Client: The target is an archaeal RelE/ParE family toxin, from a Thermoproteota type II toxin-antitoxin system.

Its sequence is: MNERPKFKLFATESFLKDLERVPKEVKRRIKQRIQEIREDPFREERVREYKNVFKTRIGDYRLAYRVEEDSIILIIVEKRGKIYEELKRRLKGH

The starting minibinder, 63 residues long, is: EEEEEEEEVGGFRFVYSKRTKIFYVDVENGDTGAFRRRLRESRRDPERYRILRHVARLLALLQ

A model of the two together, with the target as the first chain:
Amino acid sequence: MNERPKFKLFATESFLKDLERVPKEVKRRIKQRIQEIREDPFREERVREYKNVFKTRIGDYRLAYRVEEDSIILIIVEKRGKIYEELKRRLKGH
Amino acid sequence: EEEEEEEEVGGFRFVYSKRTKIFYVDVENGDTGAFRRRLRESRRDPERYRILRHVARLLALLQ
């Protein structure tokens, strides 16, 4: 039985540190959303300023990631008021 | 010293790059019990333990 391969999942160390500040209930929702993103990462909202960067809403939080080939790189999870400034800092040095 | 190394622990494949600080984890083929055993054994090596703890956090988020 053949299934299409799911996207490989990468995470930045900064993203993993972001998770330490996220409430448990929100982490559960992030987990569910990541599984959906792995099935089709292109359905989420694009961040036009950056190539292949997408974002999704999880309550008051935003999750941003980049898609490269068959991979998803988790970059940030942060409250909506701060995500664009922090995303700029994390992506501009690269 | 700046090279990426792909590793397999408990059936989970991962890459950690010191330069980019990126972790890759393939969650499809691993054995959580075997991974936890290897994590426990790594306590003797602080740098190794730190890396595997990050992998464990990502696995817990995805499983």

Where is the site?

Consultant: It combines target strand residues, chiefly K8 to T12, with a helical surface including E13, L16, E20, K31, I34 and R38. The binder meets it mainly with strand 3 and helix 2. All structures and effects on binding here are computed, not measured.

Client: What does the binder replacement E28->I do?

Consultant: E28, in a loop, has no lasting contact with the target. The mutant ranks worse than the start. It cannot be placed reliably on the target, so contacts offer no explanation.

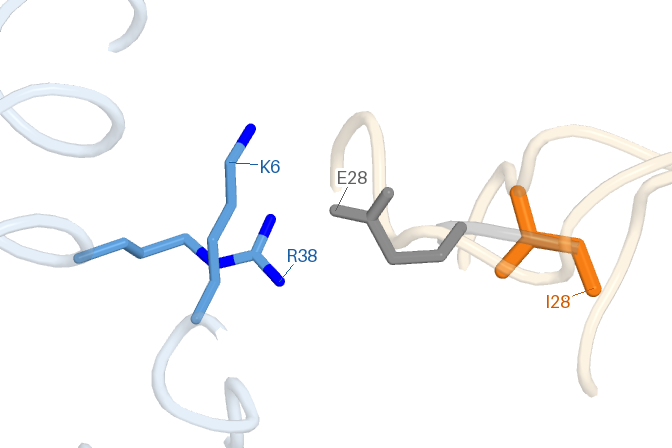
E28->I is overlaid on the earlier pose near target K6 and R38, with the old side chain gray, the new one orange and target residues blue. Only one of the repeated predictions is pictured each time, with dashes for its possible hydrogen bonds; only those that persist from model to model count as bonds in the text.

Client: What about F23->Y, R57->K and L62->A together?

Consultant: On strand 3, F23 pairs its backbone with target A11 and rests against E13 and L16. On helix 2, R57 forms a salt bridge with target E20, and L62 touches target L9 and I34.

The predicted gain is large, making this the current lead. Y23 preserves the old contacts, K57 keeps the bridge and hydrogen-bonds to target L16's backbone, and the backbones of A60, L61 and A62 bond to target K31, Q35 and R38. Smaller alanine may let the helix end settle closer, but no single replacement can be credited.

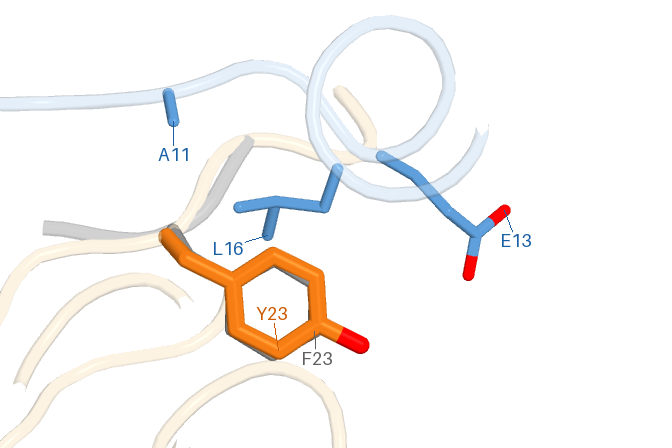
F23->Y is shown with target A11, E13 and L16.

Client: And Y16->R, R50->N and Q63->N?

Consultant: Binder Y16, on strand 2, grazes target E13, which forms a salt bridge with R50 on helix 2. Terminal Q63 brushes target K31 and Q35. Predicted affinity is about unchanged, so the lead stays. The bridge disappears, all three new residues make only glancing contact, and binder H54 gains contact with target K17.

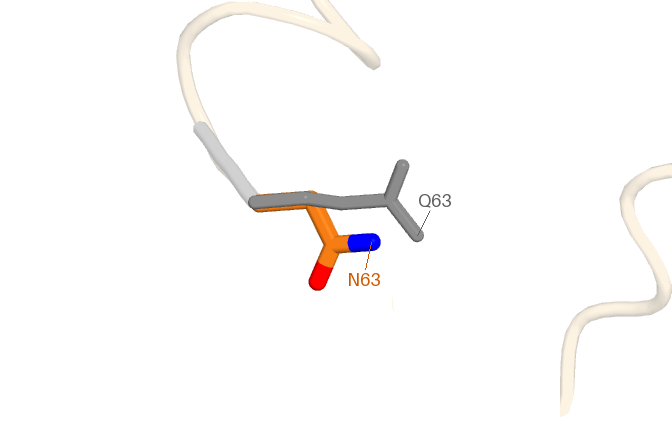
Q63->N appears with no target residue near enough to draw.

Client: How do I22->R, Y23->F and L58->V fare?

Consultant: I22 on strand 3 lies against target F10, Y23 against target A11, E13 and L16, and L58 on helix 2 against target L9 and A11. This is a far poorer predicted binder, with no dependable placement. Adding charge at 22 and shortening 58 could spoil hydrophobic packing, though the effects are not separated.

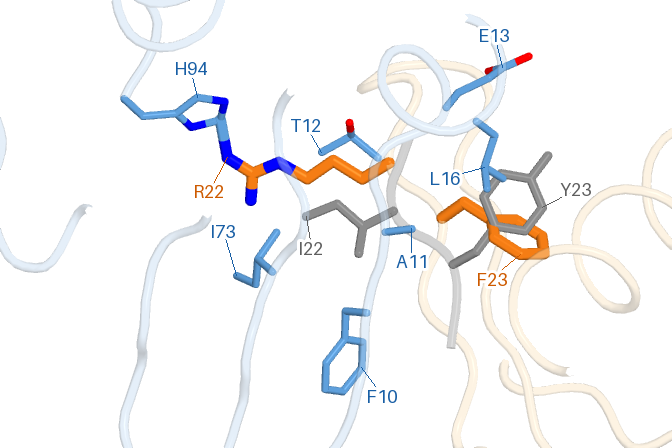
Y23->F and I22->R are shown with target residues including F10, A11, E13 and L16.

Client: What happens with H54->N?

Consultant: H54, on helix 2, sits against target E13 and L16. The mutant ranks better and becomes the current lead. N54 still touches L16, and both it and binder Y23 now hydrogen-bond to E13. The compact amide may leave more room for donors around that carboxylate.

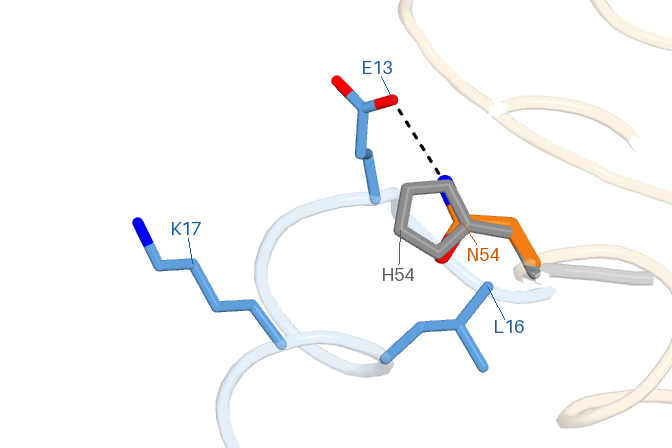
H54->N is shown beside target E13, L16 and K17.

Client: And E5->I?

Consultant: E5, on strand 1, makes no consistent target contact. Predicted affinity is higher, and this replacement is carried forward too. I5 also stays off the interface, while binder Y16 takes over from N54 in bonding to target E13. Isoleucine favors strands and might steady the sheet, but the contacts give no direct explanation.

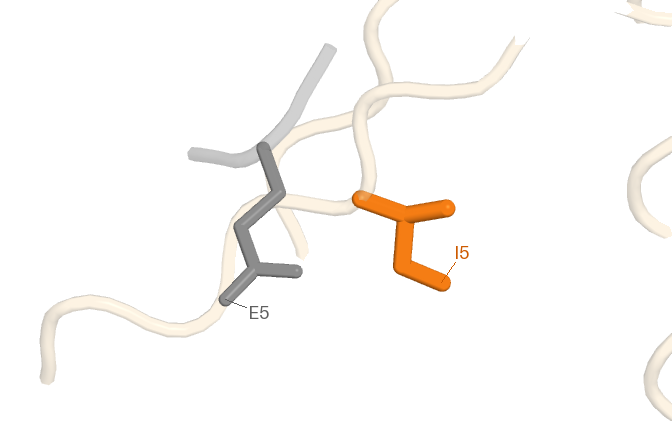
E5->I appears without any nearby target residue.

Client: What does Y24->A do?

Consultant: Y24, on strand 3, covers target K8 and F10. The result is a predicted loss. Alanine reaches only F10, suggesting that the ring's wider coverage matters.

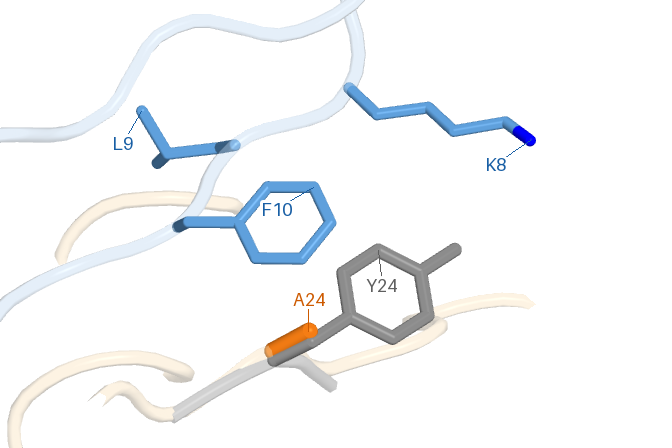
Y24->A is shown with target K8, L9 and F10.

Client: How about K21->I?

Consultant: K21, on strand 3, leans on target E13 and shares a backbone hydrogen bond with it. The mutant ranks far worse. I21 only skims target A11 to E13, binder Y16 and Y23 lose their bonds to E13, and binder I22 leaves target T12. Even a backbone pairing seems to depend on the side chain, perhaps here on lysine's flexibility or charge.

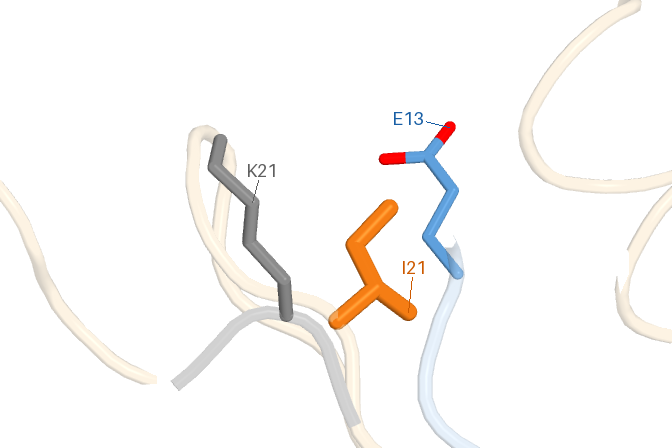
K21->I is shown next to target E13.

Client: And L61->K?

Consultant: L61, on helix 2, nestles among target F15, L19, K31 and I34, with its backbone bonded to Q35. The replacement is computed to be unfavorable. Lysine loses the F15 and Q35 contacts while keeping the others. Its charged tip probably suits this largely hydrophobic pocket poorly.

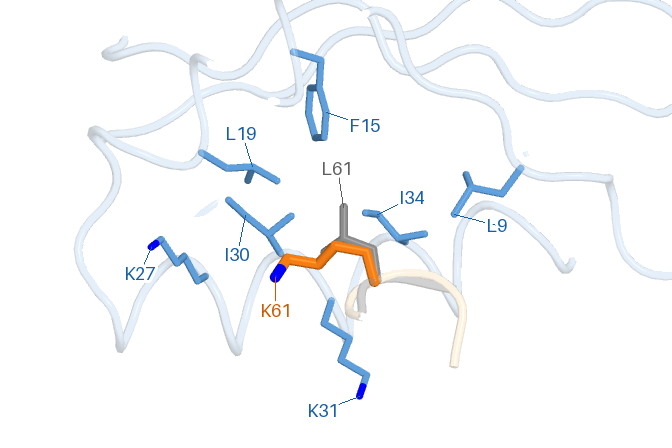
L61->K is shown among target residues including F15, L19, K31 and I34.

Client: What about reverting with K57->R?

Consultant: K57 touches target L16, bonds to its backbone and pairs with target E20. The ranking hardly moves, and the lead keeps lysine. Arginine contacts both residues and retains the salt bridge, although binder R53 loses its own bridge to E20. Either base appears to fit.

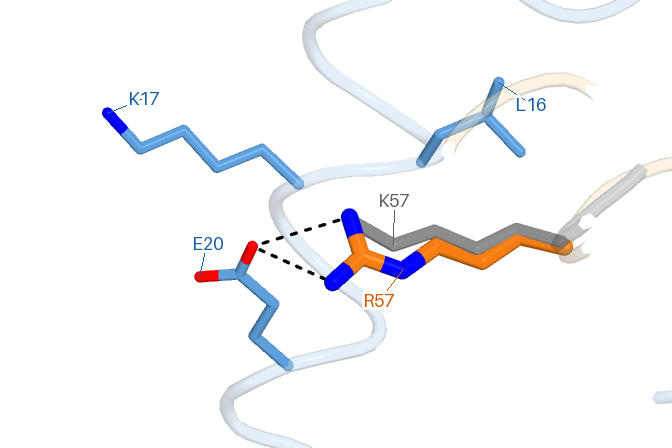
K57->R is shown with target L16, K17 and E20.

Client: Suppose Y23->K, R53->K and N54->R come together?

Consultant: Y23 engages target A11, E13 and L16. On helix 2, R53 bridges to target E20 and N54 touches target L16. The predicted loss is large. The binder shifts, the new residues make faint contact at most, and binder Y16, K21 and I22 lose interactions too. Removing the central aromatic ring may loosen the strand pairing, but the other replacements could share the blame.

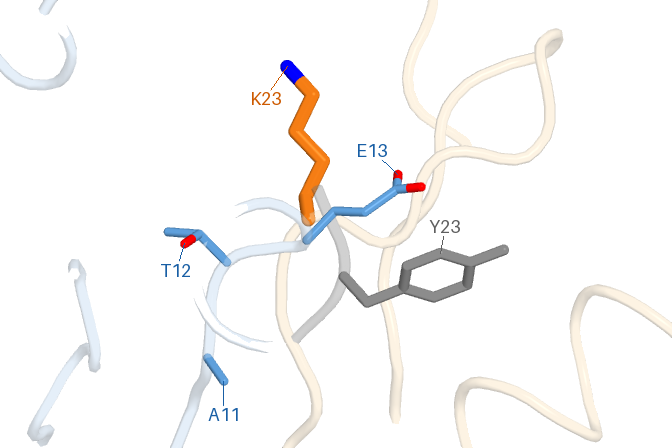
Y23->K is shown near target A11, T12 and E13, with the old binder overlaid on the new pose.

Client: And Y23->F alone?

Consultant: Besides its packing and backbone pairing, Y23 hydrogen-bonds to target E13. The mutant is a comparable predicted binder, so tyrosine stays. Phenylalanine keeps everything but that bond, and binder N54 supplies one instead. The hydroxyl looks dispensable, which points toward I22->R, L58->V or both in the earlier loss.

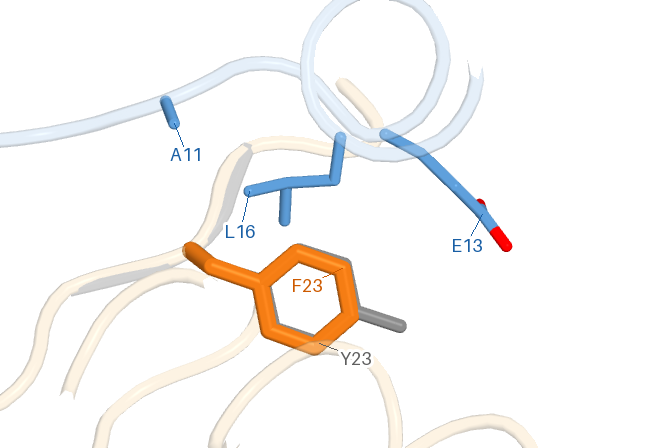
Y23->F is shown against target A11, E13 and L16.

Client: What does K57->D do?

Consultant: It reverses the charge of the lysine contacting target L16 and E20. Predicted affinity stays about level, and the lead is unchanged. Aspartate sits near the like-charged E20, while binder N54 gains a bond to target E13. That might compensate, or the salt bridge may simply contribute little.

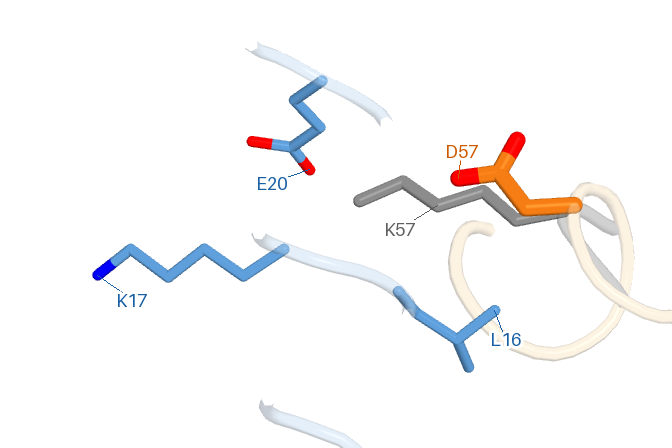
K57->D is shown beside target L16, K17 and E20.

Client: How about A60->G?

Consultant: A60, on helix 2, bonds to target K31 through its backbone. The replacement is computed to be roughly neutral and is not kept. Glycine preserves that bond, which needs no side chain, though binder Y16 loses its bond to target E13 and binder L61 its contact with target F15.

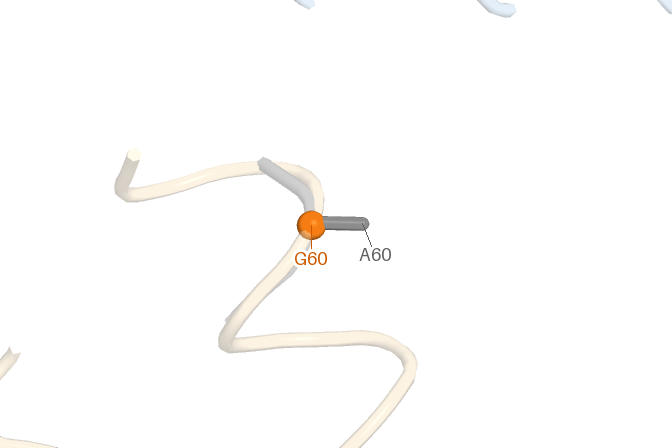
A60->G appears with no target residue within drawing range.

Client: And R50->N by itself?

Consultant: R50 forms a salt bridge with target E13. The mutant ranks alongside the current lead, which stays. N50 merely brushes E13, and binder Y23 loses its bond there too. As the earlier combination suggests, this bridge seems optional.

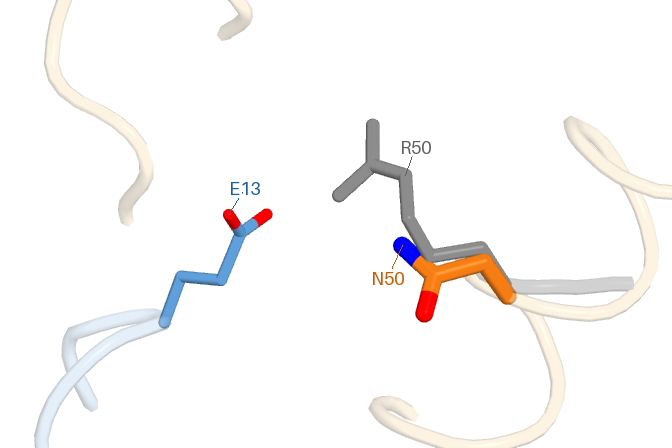
R50->N is shown near target E13.

Client: What about Y16->F, R50->W and A62->W?

Consultant: Binder Y16 and R50 both engage target E13, and A62's backbone bonds to target R38. Predicted affinity is lower. F16 loses the bond to E13, while W50 makes one. W62 lies against target L9 and R38 without the backbone bond, and binder L61 loses contact with target F15 and K31. Bulk at 62 may displace the helix end, consistent with the earlier predicted gain on removing leucine, but neither mutant isolates it.

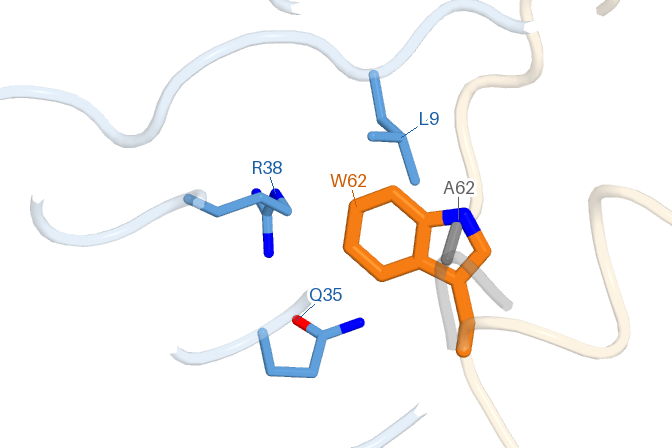
A62->W is shown with target L9, Q35 and R38.

Client: Which design is best overall?

Consultant: The one carrying E5->I, F23->Y, H54->N, R57->K and L62->A. It ranks far better than the start, with a confidently predicted interface.

Its sequence is: EEEEIEEEVGGFRFVYSKRTKIYYVDVENGDTGAFRRRLRESRRDPERYRILRNVAKLLALAQ

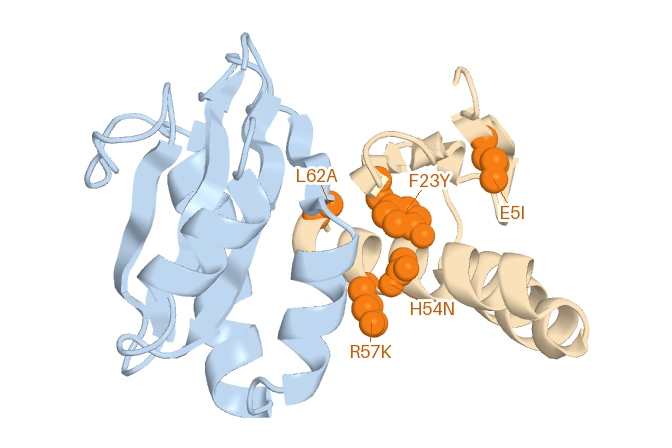
The final complex shows the target in pale blue and the binder in pale orange, with side chains that differ from the start as orange spheres.

Client: So what does this target want from a binder?

Consultant: The predictions favor a strand paired with the backbone of target A11 and E13, carrying lysine at binder position 21, probably a hydrophobic residue at 22, an aromatic ring at 23 and tyrosine at 24. On the binder's helix 2, they favor asparagine over histidine at 54, leucine in the pocket at 61 and, less certainly, leucine at 58 and a small residue at 62. Away from the interface, they prefer isoleucine at 5 but glutamate at 28.

The salt bridges from binder positions 50 and 57 each appear expendable. The predictions argue against isoleucine at 21, trimming 24 to alanine and putting lysine at 61, and more tentatively against positive charge at 22 or 23 and bulk at 62.